Single edits in a minibinder against the mRNA interferase RelE

The target was the mRNA interferase RelE from Actinomycetes: MTYRVEFTRAAAKQVRKLPRQIRDRILTAVAGLAAEPRPQGAKKLVGEDTAWRIRIGNYRVIYDVLDEELIVTVVRAGHRREVYRR

The starting minibinder was: MSEENRKLYDELAKILKSEQEIIQELLYRARTKSGEEAGTYFDMIVPLIPIMSMTMQAMDALM

The two are predicted to dock like this:
């Protein structure tokens, strides 16, 4: 099964602000979610219905997986200290 | 798979390969160019990811 992968406007803005090397790795990893929305090392966020995260160095990408619709939506990207809004 | 669906699948596979090559070229330019030019290439990749994934979904639907 193949998922459509998209970004919210907020997530796209967040990725643009990240260091160049991290942006490249994030975009490559996100493209791969189309074929595998739950890659090795992905974790479901506690207390969330559909939210997952992947790790890229000290950065995280948070996305929703909607299995009925076959959609992955990237909703946040940022440094691990900030991305969870703590 | 019908002959029509197989032909369509093969055409979509060519399109997918082109989309993948374009994304790889944009990643290369984003990595090697400087300043605002590099940022422009990153900005072009973001909308191409959903387009490529929709091509993949269309191919999957024909199988």

All structures and binding outcomes described here came from computational prediction, and none was measured.

1. The edit p.Lys33Gly removed the side chain of a binder loop residue whose backbone hydrogen-bonded to target Arg20. The mutant was predicted to bind far more tightly than the starting design and became the parent, the basis for further edits and comparisons. Gly33 kept the bond, and the backbone of binder Gly39 gained one to target Arg16. Glycine's flexibility may have let the loop and the adjoining helix settle against the target.

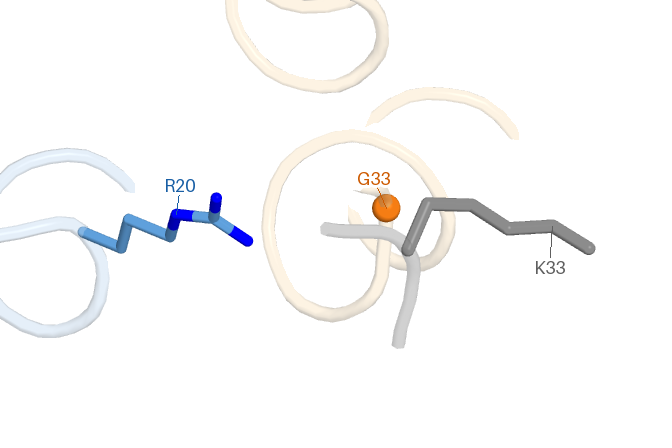
The edit p.Lys33Gly beside target Arg20, with the old residue in gray, the new one in orange and the target's residues in blue. Throughout, dashed lines are the polar contacts of just the one model drawn; the description keeps to bonds found in a majority of the models.

2. In the binder's second helix, p.Ser53Tyr replaced a serine that rested against target Arg4 and hydrogen-bonded to the backbone of Val5. This mutant ranked far worse than the parent. The binder adopted a different pose, in which Tyr53 bonded to the backbone of target Phe7 and lay against Thr8 and Arg9. The ring probably could not fit where serine had approached the target's strand so closely.

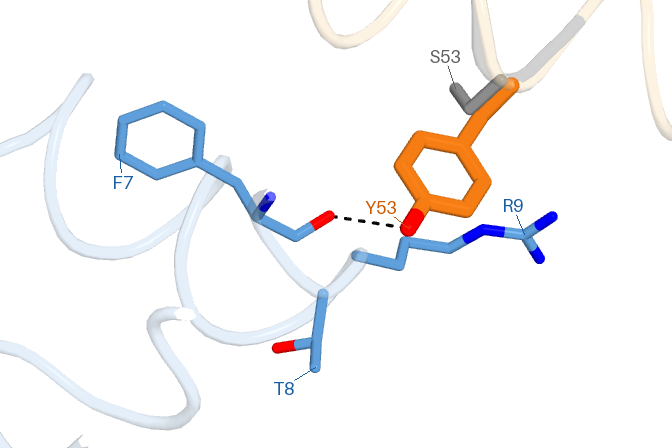
The edit p.Ser53Tyr with target Phe7, Thr8 and Arg9, the parent superposed on the mutant's pose.

3. With p.Gly39Asp, an acidic side chain entered the second helix at a position that had engaged target Arg16 through its backbone. The edit was expected to help and was carried forward. Asp39 lay against Arg16 and formed salt bridges with both Arg16 and Arg23, suggesting that a negative charge complemented this arginine-rich part of the target.

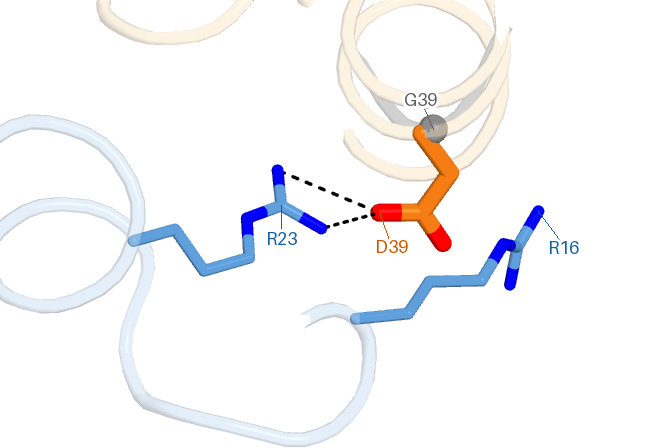
The edit p.Gly39Asp with target Arg16 and Arg23.

4. Arg31, in the binder's first helix, made a salt bridge with target Asp24 and a hydrogen bond from its backbone to Arg20. Its replacement in p.Arg31Val gave a mutant predicted to bind far more weakly. No reliable pose emerged, but valine is short, uncharged and less favorable in helices, so both the ion pair and the local fold may have suffered.

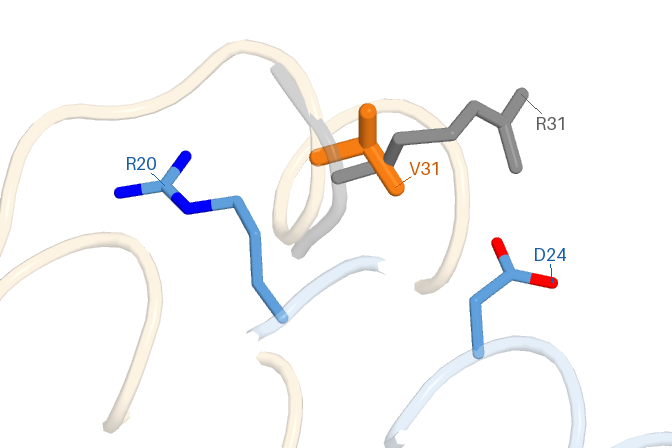
The edit p.Arg31Val with target Arg20 and Asp24, the mutant superposed on the parent's pose.

5. The edit p.Asp43Gln put a neutral amide in place of a second-helix carboxylate that paired with target Arg16. It was expected to hurt binding greatly. The binder could not be placed with confidence, leaving its new contacts unknown. A polar side chain without a charge was apparently no substitute for the salt bridge.

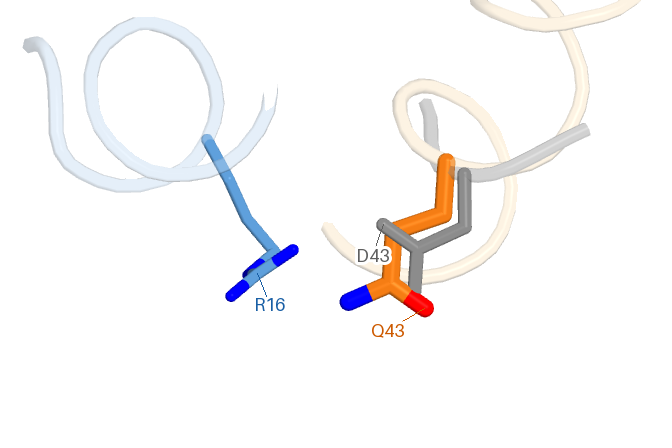
The edit p.Asp43Gln with target Arg16.

6. Early in the second helix, p.Ala38Arg lengthened a residue that only grazed target Arg20 and Arg23. Much weaker binding was predicted. Arg38 lay against target Arg20, bringing like charges together, and binder Asp39 lost its salt bridge with Arg16. Repulsion and added bulk were both plausible causes, which this mutant alone could not separate.

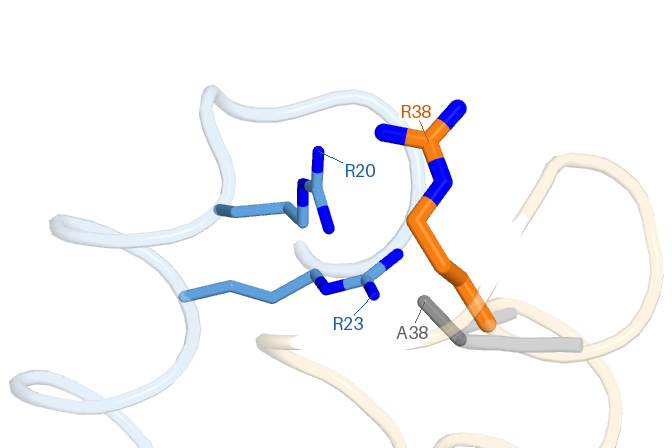
The edit p.Ala38Arg with target Arg20 and Arg23.

7. Binder Gly35, at the start of the second helix, had only marginal contact with target Arg20 before the edit p.Gly35Ser. The mutant ranked about level with the parent, which was retained. Ser35 remained just as peripheral. Binder Ala30 gained a backbone hydrogen bond to target Arg20, Ala38 settled against the same arginine and Arg31 against target Asp24, but these additions brought no evident advantage.

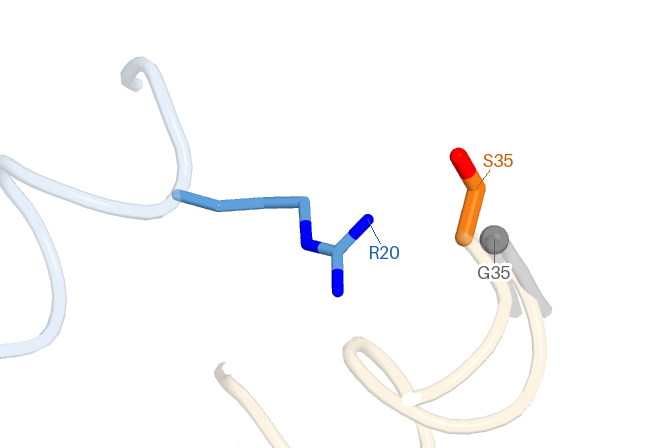
The edit p.Gly35Ser with target Arg20.

8. Near the binder's C terminus, p.Asp60Ile replaced an aspartate that hydrogen-bonded to both the backbone and the side chain of target Thr2. The mutant was expected to be a far weaker binder, and its position on the target was uncertain. Isoleucine's side chain cannot form hydrogen bonds, so the edit probably released a polar anchor at this end of the second helix.

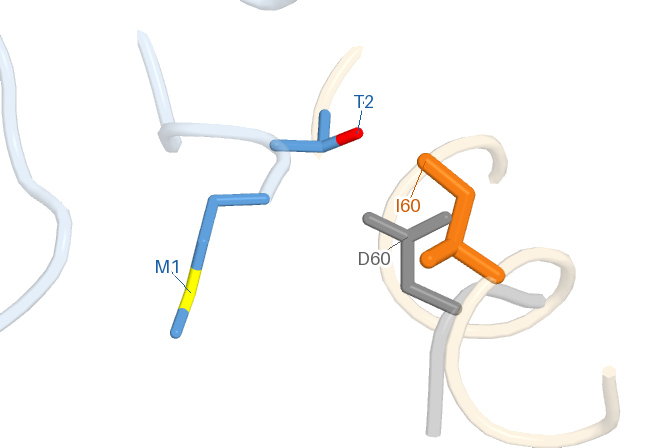
The edit p.Asp60Ile with target Met1 and Thr2.

9. The edit p.Asp43Ala cut binder Asp43, a salt-bridge partner of target Arg16, down to a methyl group. It ranked far worse than the parent. Ala43 made no persistent contact, and binder Asp39 also lost its hold on Arg16, although Ile49 gained contact with target Leu27. Together with the glutamine mutant, this suggested that the charge at position 43 mattered, perhaps by holding Arg16 where both aspartates could reach it.

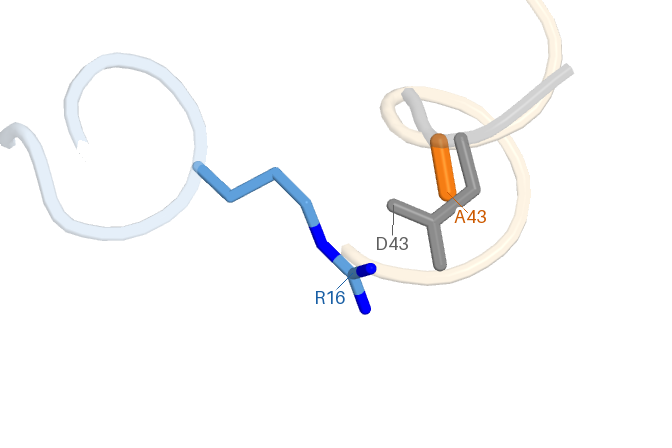
The edit p.Asp43Ala with target Arg16.

10. In p.Ala38Trp, a large neutral ring replaced the binder alanine that skimmed target Arg20 and Arg23. This mutant was predicted to bind much worse. Trp38 packed against both arginines, but binder Leu27 lost contact with target Asp24, and the bridge from Asp39 to target Arg16 broke again. Since arginine and tryptophan both disrupted that bridge, crowding seemed a likelier shared cause than charge.

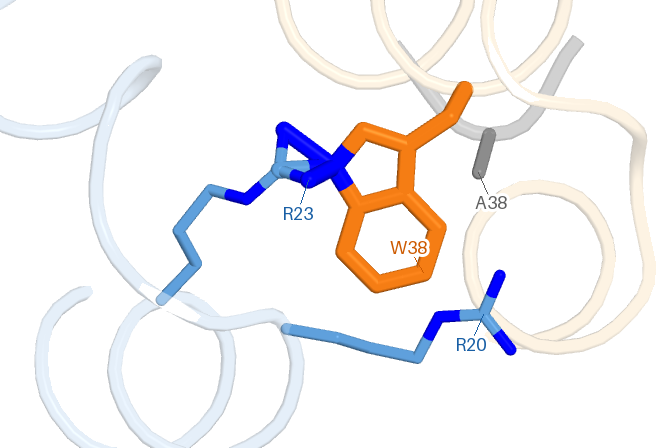
The edit p.Ala38Trp with target Arg20 and Arg23.

11. Midway along the second helix, p.Ile49Ala shortened a side chain that nestled against target Val5 and Phe7. The predicted binding was far weaker. The pose shifted, placing Ala49 on target Glu6, binder Leu16 and Gln20 on Arg4, and binder Leu27 on Phe7. Meanwhile, target Asp24 lost its contact with binder Leu27 and its salt bridge with Arg31, and binder Phe42 left target Arg23. Isoleucine's hydrophobic bulk probably kept the helices in register.

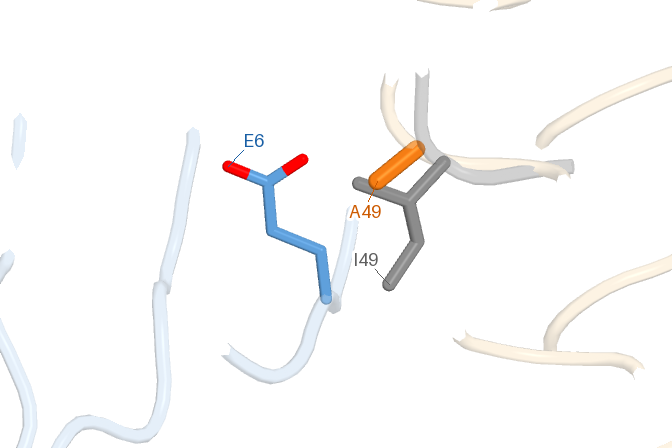
The edit p.Ile49Ala with target Glu6, the parent superposed on the mutant's pose.

12. The edit p.Pro50Ile exchanged a second-helix proline that lightly brushed target Arg4, Val5 and Glu6. Predicted binding was essentially unchanged, and the proline was kept. Ile50 reached target Phe7, binder Ile49 traded Phe7 for target Leu27, and Ser53 gained packing against target Val5, while Asp39 lost its bridge to Arg16. These gains and losses may have cancelled.

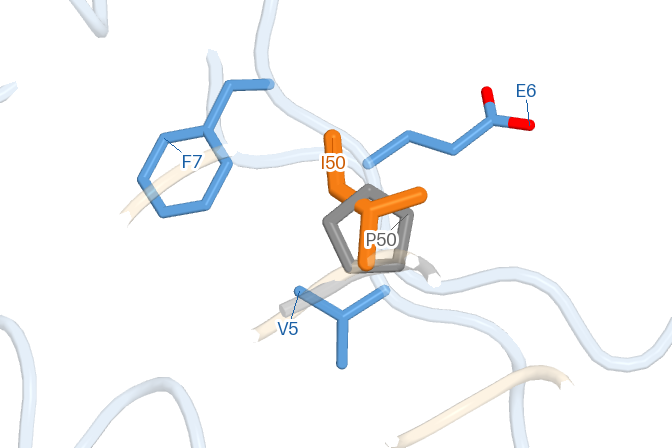
The edit p.Pro50Ile with target Val5, Glu6 and Phe7.

13. In the first helix, p.Ala30Met extended a residue that scarcely reached target Arg20 and Arg23. The mutant was predicted to bind more tightly and became the new parent. Met30 hydrogen-bonded through its backbone to Arg20 and lay across target Arg23, Asp24 and Leu27. Binder Arg31, Phe42 and Ile49 also gained packing against target Asp24, Ala12 and Leu27, respectively. The flexible, nonpolar chain likely filled space that alanine had left open.

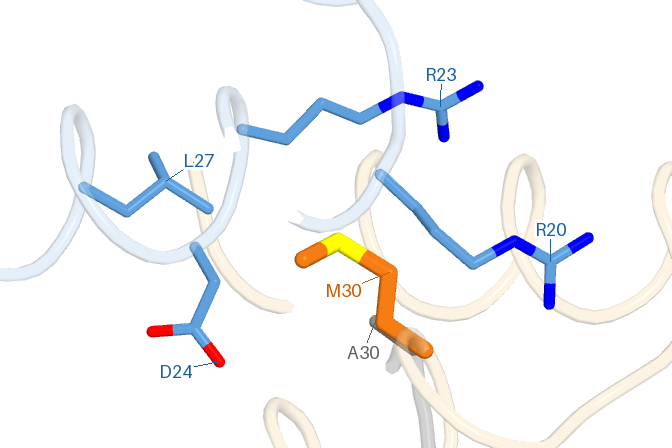
The edit p.Ala30Met with target Arg20, Arg23, Asp24 and Leu27.

14. In this parent, binder Pro50 rested against target Glu6, and p.Pro50Lys placed a positive charge there. The mutant ranked about the same and was not carried forward. Lys50 contacted target Arg4 and Glu6 and formed a salt bridge with the latter, while binder Ile49 exchanged target Phe7 for Ala31. The cost of ordering a lysine may have offset the new ion pair, and, as with isoleucine, the position appeared tolerant.

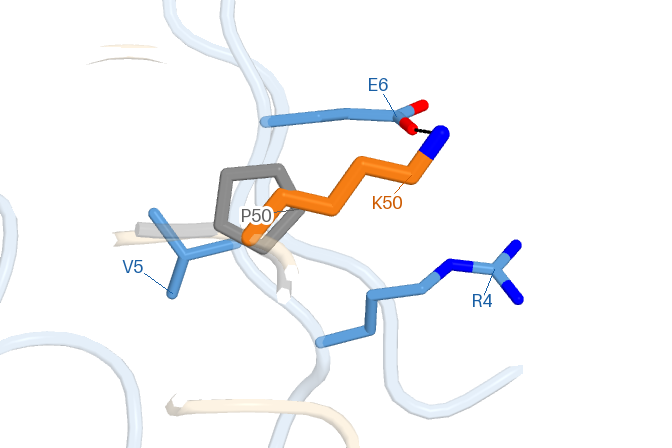
The edit p.Pro50Lys with target Arg4, Val5 and Glu6.

15. The edit p.Phe42Ala removed a second-helix ring that touched target Ala12, Val15, Arg16, Arg23 and Leu27. A much weaker binder was expected to result, and no dependable pose was obtained. Phenylalanine had probably served as a central hydrophobic anchor, spanning nonpolar side chains and the aliphatic stems of the arginines in a way that a methyl group could not.

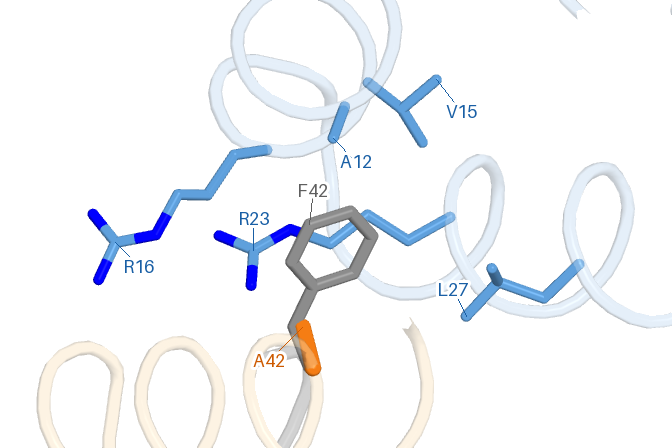
The edit p.Phe42Ala with target Ala12, Val15, Arg16, Arg23 and Leu27, the mutant superposed on the parent's pose.

16. The binder's Leu27, in the first helix, lay against Asp24 and Leu27 of the target until p.Leu27Tyr made it aromatic. The mutant ranked worse than the parent. Tyr27 retained only the contact with target Leu27, which binder Ile49 no longer reached, and binder Met56 parted from target Ala34. The larger, more rigid ring may have disturbed the seating of both helices.

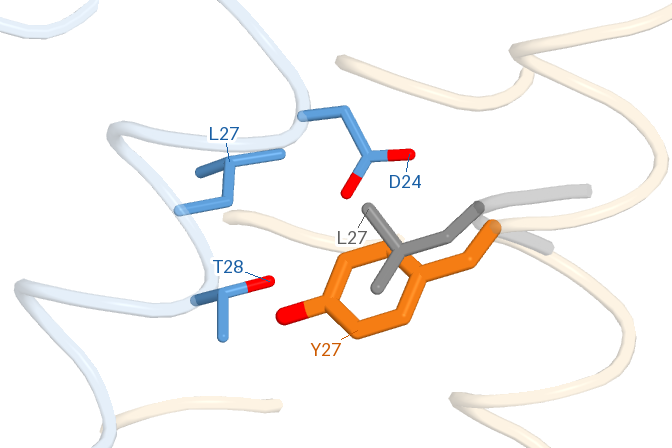
The edit p.Leu27Tyr with target Asp24, Leu27 and Thr28.

17. With p.Ser53Trp, an indole replaced the binder hydroxyl that sat beside target Arg4 and bonded to the backbone of Val5. This mutant was predicted to bind far more weakly. Trp53 lay against target Thr2 and Arg4 and bonded to the backbone of Thr2 instead. Binder Ile49 lost target Phe7 and Leu27, and Asp39 lost its bridge to Arg16. As with tyrosine, the site seemed too tight for an aromatic ring.

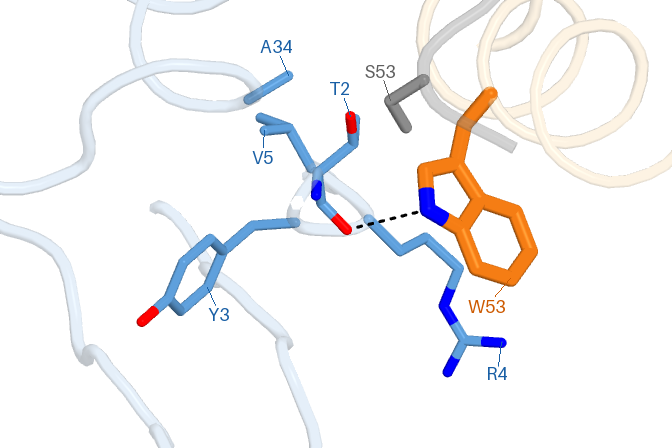
The edit p.Ser53Trp with target Thr2, Tyr3, Arg4, Val5 and Ala34.

18. The edit p.Met30Gly removed the first-helix side chain that covered target Arg23, Asp24 and Leu27, at a position whose backbone bonded to Arg20. It was expected to hurt, and methionine was retained. Gly30 made only glancing contact with Arg20, binder Phe42 lost target Ala12, and Ile49 moved from target Leu27 to Ala31. This supported the inference that methionine filled a gap and steadied the neighboring contacts.

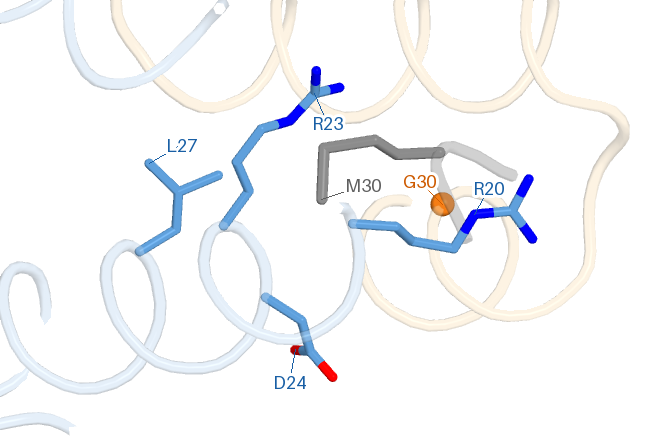
The edit p.Met30Gly with target Arg20, Arg23, Asp24 and Leu27.

The best-ranked design of the series carried p.Lys33Gly/p.Gly39Asp/p.Ala30Met. It had a confidently modelled interface and was predicted to bind far better than the starting design.

Its sequence was: MSEENRKLYDELAKILKSEQEIIQELLYRMRTGSGEEADTYFDMIVPLIPIMSMTMQAMDALM

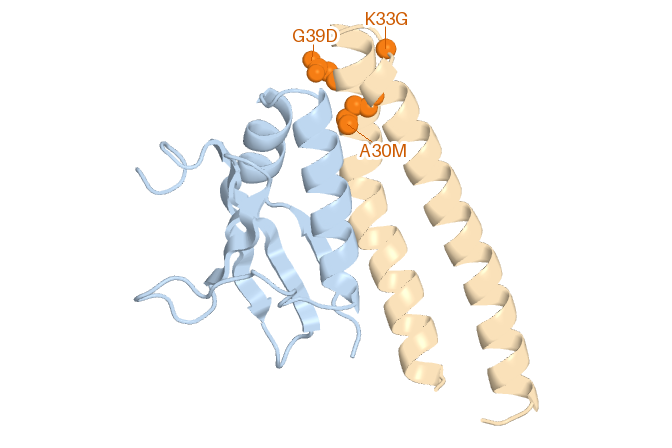
The whole final complex, with the target in pale blue, the binder in pale orange and the side chains that differ from the start as orange spheres.

Overall, the predictions favored a binder with a hydrophobic center and polar anchors on either side. At the center, they favored aromatic Phe42 against the target's helices, branched Ile49 on target Val5, Phe7 and Leu27, and aliphatic Leu27 and Met30 over target Asp24 and Leu27. On one side, they favored acidic residues at binder positions 39 and 43 facing target Arg16, with Asp39 also reaching Arg23, along with Arg31 opposite target Asp24 and glycine at loop position 33. On the other, small, polar Ser53 and acidic Asp60 bonded to the target's backbone at Val5 and Thr2. Binder Ile45, Val46, Met54, Met56 and Gln57 also made contact, but their preferences were untested.

The predictions disfavored bulky residues at binder positions 38 and 53, tyrosine at 27, truncation of the side chains at 30, 42 and 49, and the neutral replacements tried at 31, 43 and 60. Positions 35 and 50 tolerated the edits made there, but additional contacts, even a salt bridge, did not by themselves improve predicted binding.